# Redesigning a minibinder against a Shimia DUF6455 protein

The target is a DUF6455 domain-containing protein from Shimia, and the sequence used here may be just one domain of it. The site is an almost entirely helical surface that mixes hydrophobic and charged side chains.

Target sequence: MPDIAKMKRHASLVDTAAARLGIDLEEQALSGALRFDEISDAVLKCMSCTNPDDCAHWLSRNEPVAESPPVYCRNKSLMRRLKEVPA

Starting binder, 94 residues: MRFRRRILAILYIAAYAAEVFGVKPEGVYAFSVDDNKYYFLVRNTDGSFFLFAYDEKTDKPKILAKDKRELLSLGKENENIKELIDLFIIDKLR

In silico complex, binder last:
């Protein structure tokens, strides 16, 4: 049985981390730059992260747009690719 | 905001479908019924699909249809579901 609360948390972490990097995931999905199979993979990869509290803390800071996610981020390659594609 | 809640719902339902049903979503079409309720039509790489009703208050998606006959029947009775079917058909033609 999947942990629904954990899935919702990690969906939020993925979206918020993308936003911190200057990525609008909805616009990327609408444009086709983000495929929907990548959406499910992103959330499931994020759920495997061993540092979700550190990530949440990083995201809670009121900072300008970041250049890269934390080094432990399971979605680092995806975020890097999306950062290169204008929405 | 409503914009942000839609993408969160999409992220969640794609992960739910993949984890619970072992499918690979390749398209999700969403219609917001109100602040807490969505219909999602999920298309998968193996040709299968699910129509979910999702209510954030219960936090668990409910399958309304997973075959074409059920889906089309619901679309005749529900304009929101018909809109999702039309988007699905248009996308499949492209």
């Amino acid at each position: 049985m999947p942990d629904i609360a954990k899935m919702k948390r990690h969906a939020s972490l993925v979206d918020t981390a993308a936003a911190r990097l200057g990525i609008d995931l909805e616009e990327q999905a609408l444009s086709g730059a983000l495929r929907f199979d990548e959406i499910s993979d992103a959330v499931l990869k994020c759920m495997s992260c061993t540092n979700p509290d550190d990530c949440a803390h990083w995201l809670s800071r009121n900072e300008p747009v970041a250049e890269s996610p934390p080094v432990y981020c399971r979605n680092k390659s995806l975020m890097r690719r999306l950062k290169e594609v204008p929405a | 905001m409503r914009f942000r809640r839609r993408i969160l719902a999409i992220l969640y339902i794609a992960a739910y479908a993949a984890e619970v049903f072992g499918v690979k979503p390749e398209g999700v079409y969403a219609f917001s019924v109100d602040d807490n309720k969505y219909y999602f039509l999920v298309r998968n790489t193996d040709g299968s699909f699910f129509l979910f009703a999702y209510d954030e208050k219960t936090d668990k998606p409910k399958i309304l249809a997973k075959d074409k006959r059920e889906l089309l029947s619901l679309g005749k009775e529900n304009e929101n579901i018909k809109e999702l079917i039309d988007l699905f058909i248009i996308d499949k033609l492209r």

The binder's first helix lies across target Met7, Ala11, Leu25, Phe36, Ile39 and Val43, with salt bridges to target Asp15 and Glu26. A binder loop and nearby strands add contacts. Each candidate is made from the best design so far, called the baseline, and compared with it. All structures and outcomes here are a model's predictions, and none is an experimental measurement.

## Candidate 1: A14S

With A14S, predicted binding is unchanged. Serine rests against target Ser40 in the first helix just as alanine does, and binder Lys24 picks up target Asp37. The added hydroxyl seems tolerated but brings no evident benefit, so the baseline keeps Ala14.

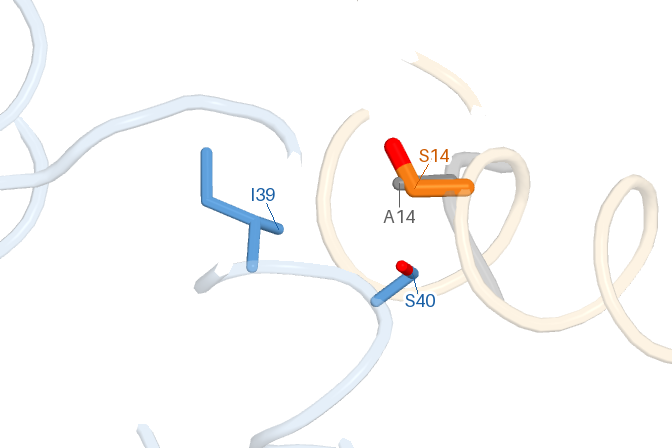
A14S beside target Ile39 and Ser40, with the old side chain in gray, the new one in orange and target residues in blue. The close-ups each come from a single predicted structure, whose polar contacts are dashed; a bond that most other predictions lack is treated as absent in the text.

## Candidate 2: Y12H

Y12H makes the modelled interface deteriorate sharply. Binder Tyr12, in the first helix, covers target Ile4, Met7 and Lys8, whereas the histidine version cannot be placed reliably. A more polar ring may suit this largely aliphatic patch poorly. The change is dropped.

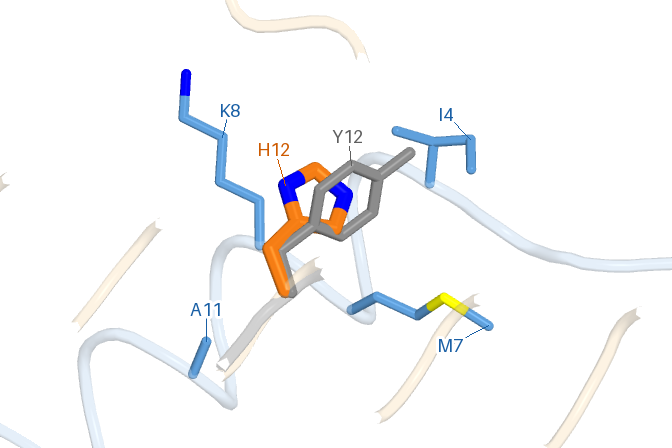
Y12H with target Ile4, Met7, Lys8 and Ala11.

## Candidate 3: L11Y + Y16H + D59E

L11Y + Y16H + D59E ranks far worse and is discarded. In the baseline, binder Leu11 sits among target Ala11, Ile39 and Val43, binder Tyr16 meets target Met7, and binder Asp59 pairs with target Lys8. The candidate yields no trustworthy complex. Tyrosine could crowd the hydrophobic site around position 11, but any of the changes may be responsible.

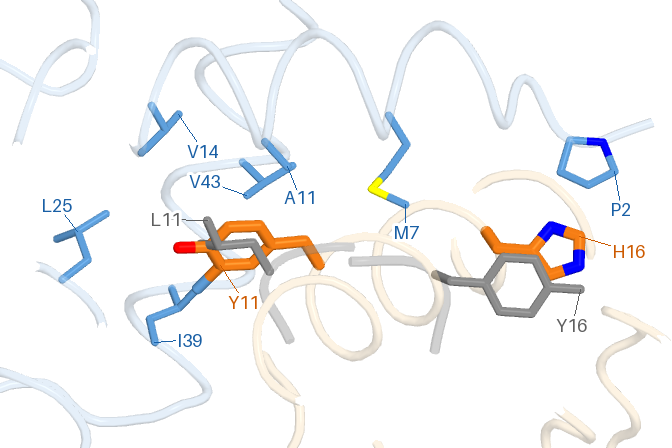
L11Y and Y16H among target Pro2, Met7, Ala11, Ile39 and Val43.

## Candidate 4: Y12V

Predicted affinity rises with Y12V, which becomes the baseline. Valine keeps the contact with target Lys8 and gives up tyrosine's contacts with target Ile4 and Met7, so added contact does not explain the gain. Taken with the histidine result, this suggests that a compact, nonpolar side chain seats the helix more comfortably than a ring.

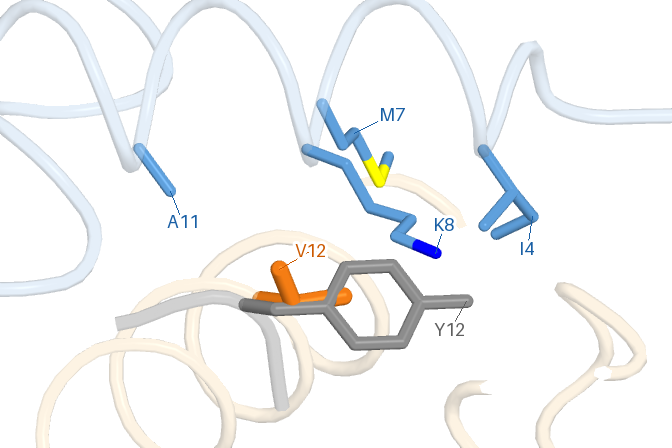
Y12V with target Ile4, Met7, Lys8 and Ala11.

## Candidate 5: A15M

A15M causes a large fall in predicted affinity and is set aside. Binder Ala15 faces target Val43 from the first helix, and with methionine there the model finds no dependable binding arrangement. The likely reason is that the surfaces approach too closely here for a long side chain, even a hydrophobic one.

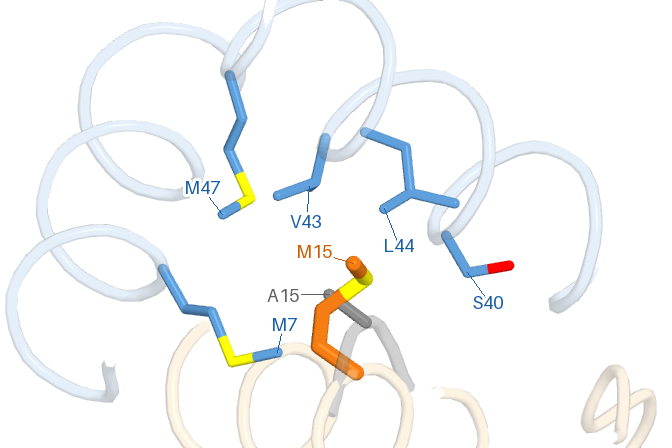
A15M near target Met7, Ser40, Val43, Leu44 and Met47.

## Candidate 6: Y16V + P61L

For Y16V + P61L, predicted binding is reduced. Binder Tyr16 now spans target Pro2, Ile4 and Met7, but the shorter valine misses Ile4. On the fourth strand, leucine only grazes the same Ile4 that proline lies against. Uncovering this hydrophobic residue may outweigh a new contact between binder Leu8 and target Ser12. Neither change is kept.

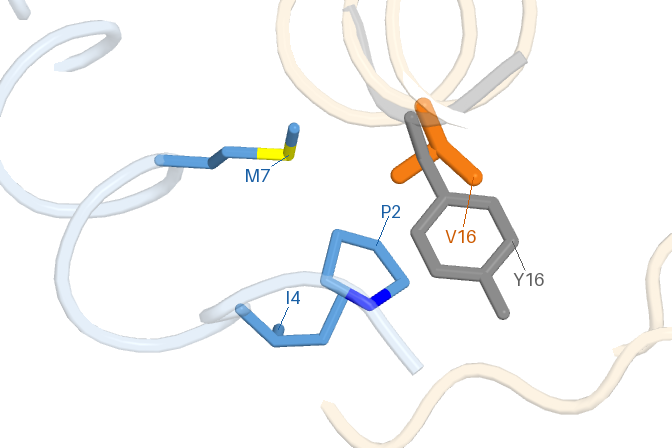
Y16V with target Pro2, Ile4 and Met7.

## Candidate 7: E19Q + V28M

The modelled interface improves with E19Q + V28M, and both enter the baseline. Glutamine in the first helix retains target Met7 and adds target Leu44, where a neutral amide may be easier to bury than a carboxylate. Methionine on the first strand meets target Phe36, as valine does. Binder Tyr54 and Lys60 also gain target Lys8 and Ile4, respectively. Neither change is tested alone, so the credit belongs to the pair.

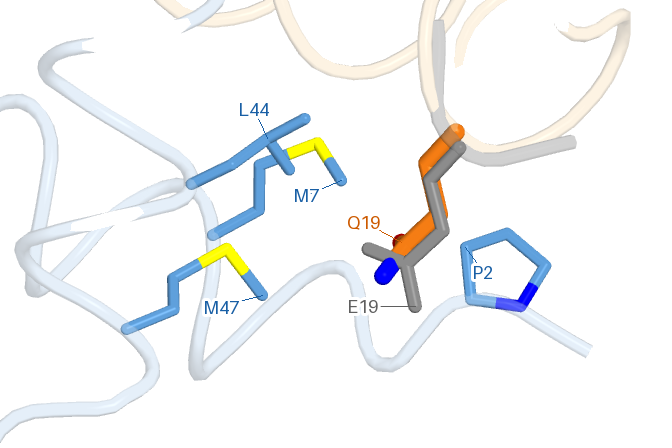
E19Q with target Pro2, Met7, Leu44 and Met47.

## Candidate 8: K24R

K24R ranks about level with the baseline and is not adopted. Lysine in this binder loop hardly reaches target Asp37 and Asp41, while arginine forms salt bridges with both. Its broad guanidinium group suits the acidic pair, but exposed charges must give up water to interact, which may leave little net gain.

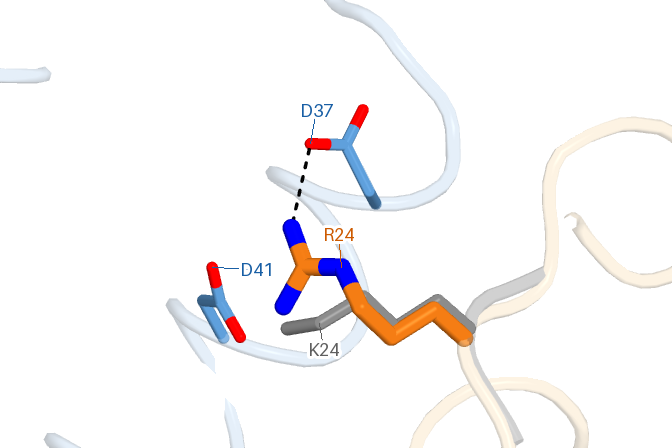
K24R beside target Asp37 and Asp41.

## Candidate 9: I7M + E26R + D86E

Predicted affinity holds steady with I7M + E26R + D86E, so the baseline stays. In the first helix, methionine preserves isoleucine's contacts with target Leu25 and Glu26, though the backbone hydrogen bond to that glutamate disappears. Binder position 26 only brushes target Phe36 with either charge, and position 86 makes no lasting contact. Retaining the hydrophobic contact with Leu25 may be why little shifts.

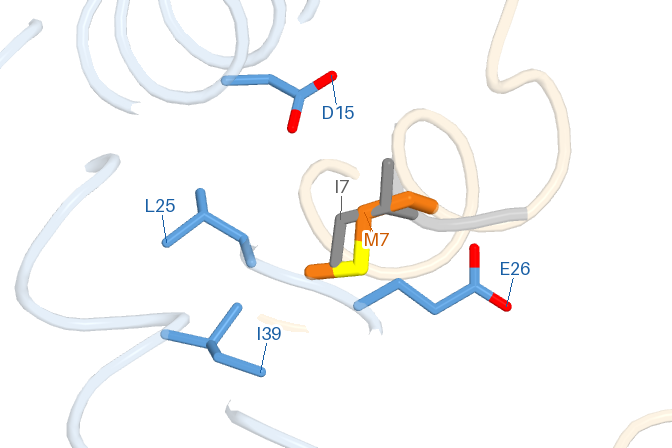
I7M with target Asp15, Leu25, Glu26 and Ile39.

## Candidate 10: F3S + N44Y + R94Q

F3S + N44Y + R94Q leaves predicted binding unchanged and is not carried forward. None of these binder positions holds a stable target contact before or after. Elsewhere, gains and losses appear to balance: binder Arg4 replaces Arg5 as the partner of target Asp15, and binder Ala14 meets target Phe36 as Ile10 leaves it.

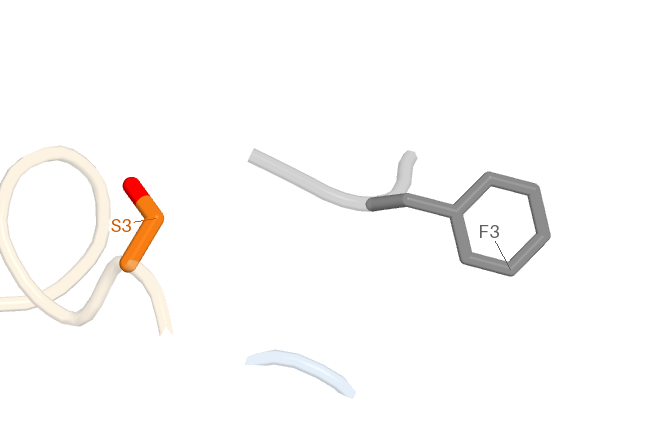
F3S with the old binder laid onto the new pose and no target residue close enough to draw.

## Candidate 11: I7L + V12I + G27R

The modelled interface deteriorates with I7L + V12I + G27R. Leucine loses isoleucine's contact with target Leu25 and only skims target Asp15 and Glu26. Binder position 12 still meets target Lys8, and position 27 remains marginal to target Phe36. Binder Leu11 also loses target Val43. The helix may be less well seated, though no single change can be blamed, and all are dropped.

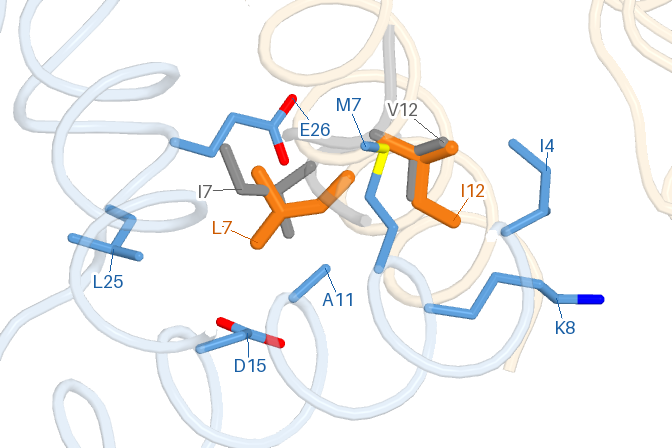
I7L and V12I with target Met7, Lys8, Asp15, Leu25 and Glu26.

## Candidate 12: L11W + P25H + Y54D

L11W + P25H + Y54D greatly reduces predicted binding and is rejected. No reliable complex emerges. Tryptophan may be too bulky for leucine's place among target Ala11, Ile39 and Val43. The other changes are also suspects, since binder Pro25 makes a backbone hydrogen bond with target Asp37 and binder Tyr54 leans on target Lys8.

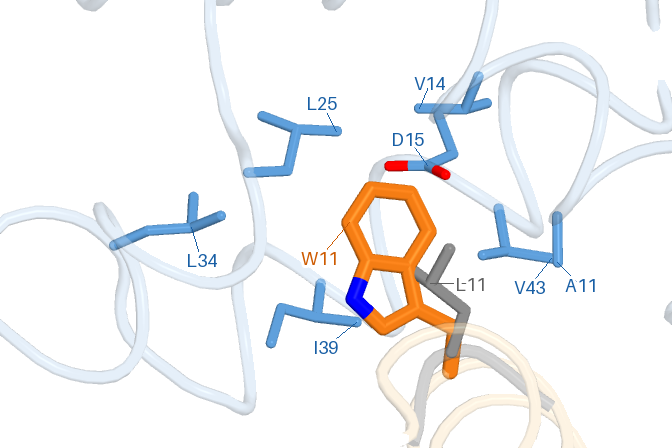
L11W among target Ala11, Val14, Leu25, Ile39 and Val43.

## Candidate 13: L11F + A18F + G27N

Predicted affinity falls steeply with L11F + A18F + G27N, leaving the baseline in place. Binder Phe11 keeps leucine's partners and adds target Val14, Asp15 and Leu25. Binder Phe18 engages target Leu44, which alanine scarcely reaches, while position 27 stays peripheral. However, binder Ile7 loses target Leu25 and binder Gln19 loses target Leu44. The rings seem to displace their neighbours, so their extra contacts need not mean a better fit.

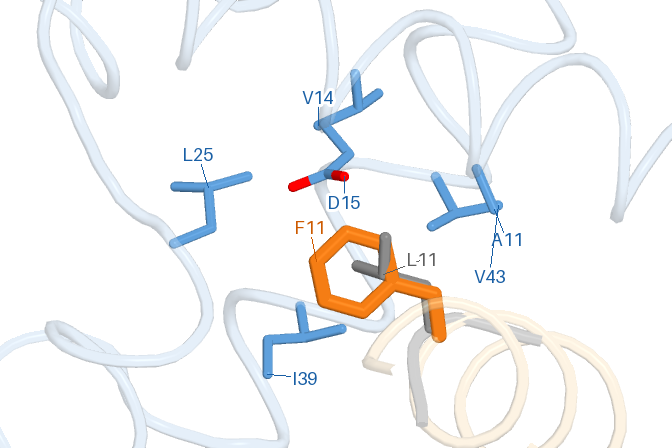
L11F among target Ala11, Val14, Asp15, Leu25, Ile39 and Val43.

## Candidate 14: I7K

I7K ranks worse and is not retained. Lysine forms salt bridges with target Asp15 and Asp24 but abandons target Leu25. Binder Arg5 also loses its bridge to Asp15, and binder Ile10 leaves target Phe36. The new charge pairs apparently cannot replace the hydrophobic contact, which is also missing with leucine and preserved with methionine.

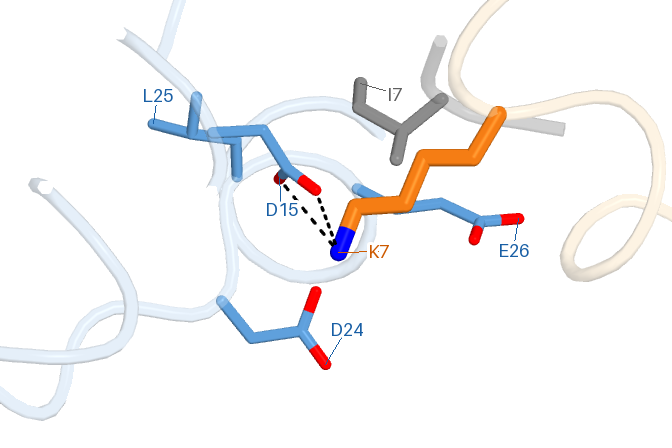
I7K with target Asp15, Asp24, Leu25 and Glu26.

## Candidate 15: F3S + K24R + K66S

Predicted binding is improved by F3S + K24R + K66S, which becomes the baseline. Binder Arg24 again bridges target Asp37 and Asp41, and binder Arg4 takes over target Asp15 from Arg5. Neither new loop serine contacts the target steadily. K24R is neutral alone and F3S appears in an earlier neutral set, so these contacts do not fully explain the gain, which may depend on K66S or on the combination.

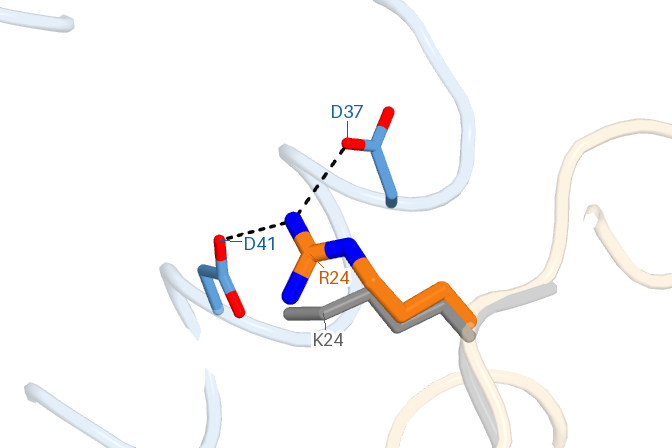
K24R with target Asp37 and Asp41.

## Candidate 16: Y54F + K60R + P61V

Y54F + K60R + P61V ranks better, and these strand changes are carried forward. Phenylalanine gives up tyrosine's contact with target Lys8, arginine loses lysine's contact with target Ile4, and valine, like proline, only grazes Ile4. The gains lie elsewhere: binder Leu8, Val12 and Asp59 meet target Ala11, Met7 and Lys8, respectively, although binder Ala15 loses Met7. The set may help indirectly by letting the helix settle differently.

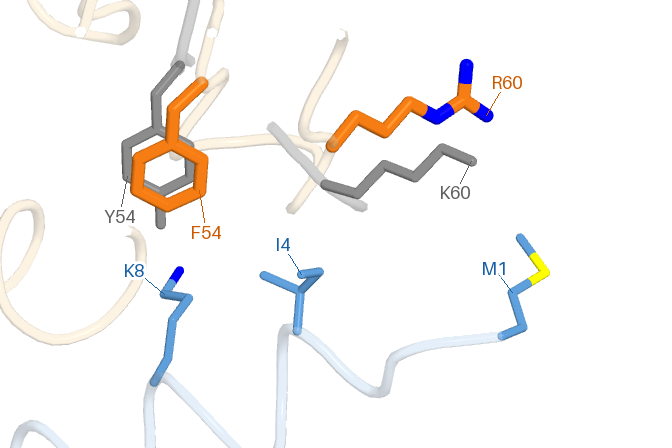
Y54F and K60R near target Met1, Ile4 and Lys8.

## Candidate 17: R4L

With R4L, predicted affinity falls. Binder Arg4, at the start of the first helix, forms salt bridges with target Asp15 and Asp24, whereas leucine has only a faint contact with Asp15. This acidic edge appears to favor a long, positively charged partner, and the baseline keeps arginine.

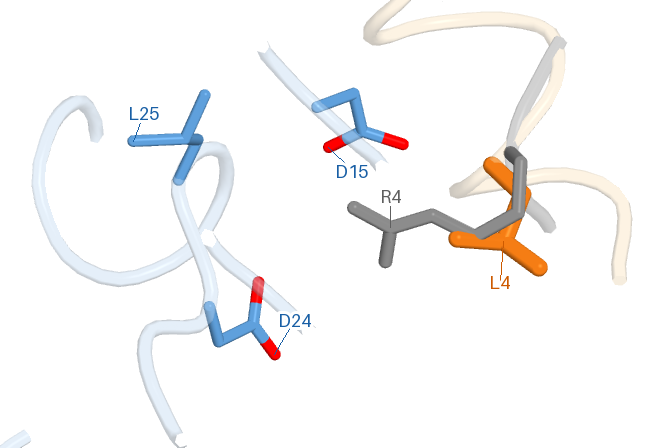
R4L with target Asp15, Asp24 and Leu25.

## Candidate 18: F40V

F40V improves the modelled interface and joins the baseline. Neither side chain at this second-strand position has a persistent target contact. Binder Asp59 gains target Ala5, while binder Arg4 loses its bridge to target Asp24 and binder Leu8 leaves target Asp15. These shifts do not explain the result, though an effect on the binder's own packing is possible.

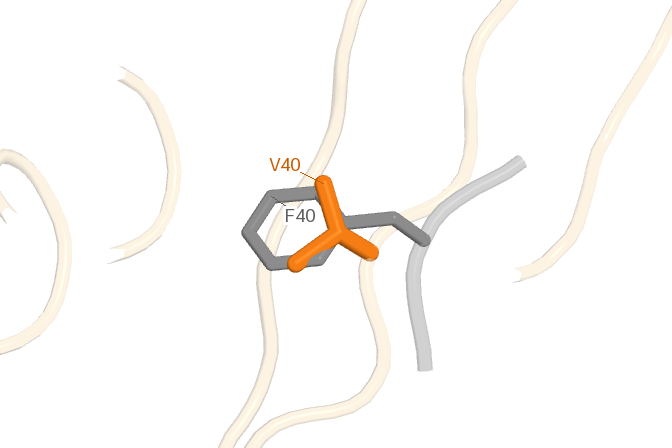
F40V, with no target residue close enough to draw.

## The final design

Candidate 18 is the best overall. It ranks far better than the start and has a confidently predicted interface. It carries F3S + Y12V + E19Q + K24R + V28M + F40V + Y54F + K60R + P61V + K66S.

Final sequence: MRSRRRILAILVIAAYAAQVFGVRPEGMYAFSVDDNKYYVLVRNTDGSFFLFAFDEKTDRVKILASDKRELLSLGKENENIKELIDLFIIDKLR

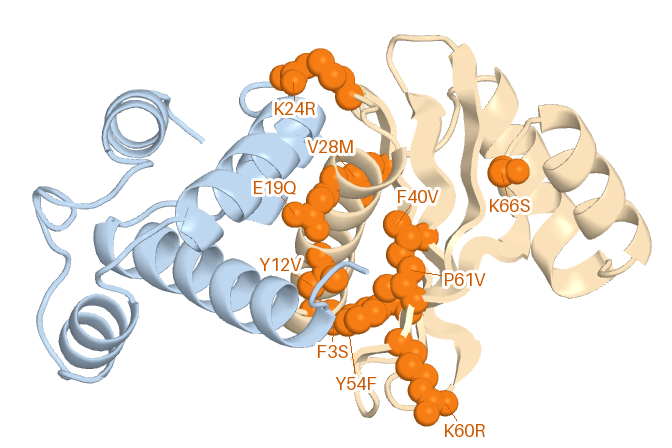
The whole final complex, with the target in pale blue, the binder in pale orange and side chains that differ from the start as orange spheres.

## What this target wants from a binder

The predictions favor a helix with a closely fitted, mostly aliphatic face. Binder position 7 needs a hydrophobic side chain that reaches target Leu25, such as isoleucine or methionine. Leucine suits binder position 11, among target Ala11, Ile39 and Val43. Small residues fit best nearby: valine at 12 against target Met7 and Lys8, alanine or serine at 14 against target Ser40, and alanine at 15 against target Val43.

Longer side chains cover the margins. Binder Tyr16 spans target Pro2, Ile4 and Met7, binder Gln19 reaches target Leu44, and binder Ile10 and Met28 flank target Phe36. Complementary charges surround this core, with binder Arg4 the best supported, opposite target Asp15. Binder Arg6, Arg24 and Asp59 pair with target Glu26, the Asp37 and Asp41 patch, and Lys8, respectively.

The predictions disfavor histidine at binder position 12, methionine at 15, lysine at 7 and leucine at 4. Every candidate with an aromatic residue at 11 also ranks far worse, although each carries other changes. Extra bulk or new salt bridges are best avoided when they cost the helix its existing hydrophobic fit.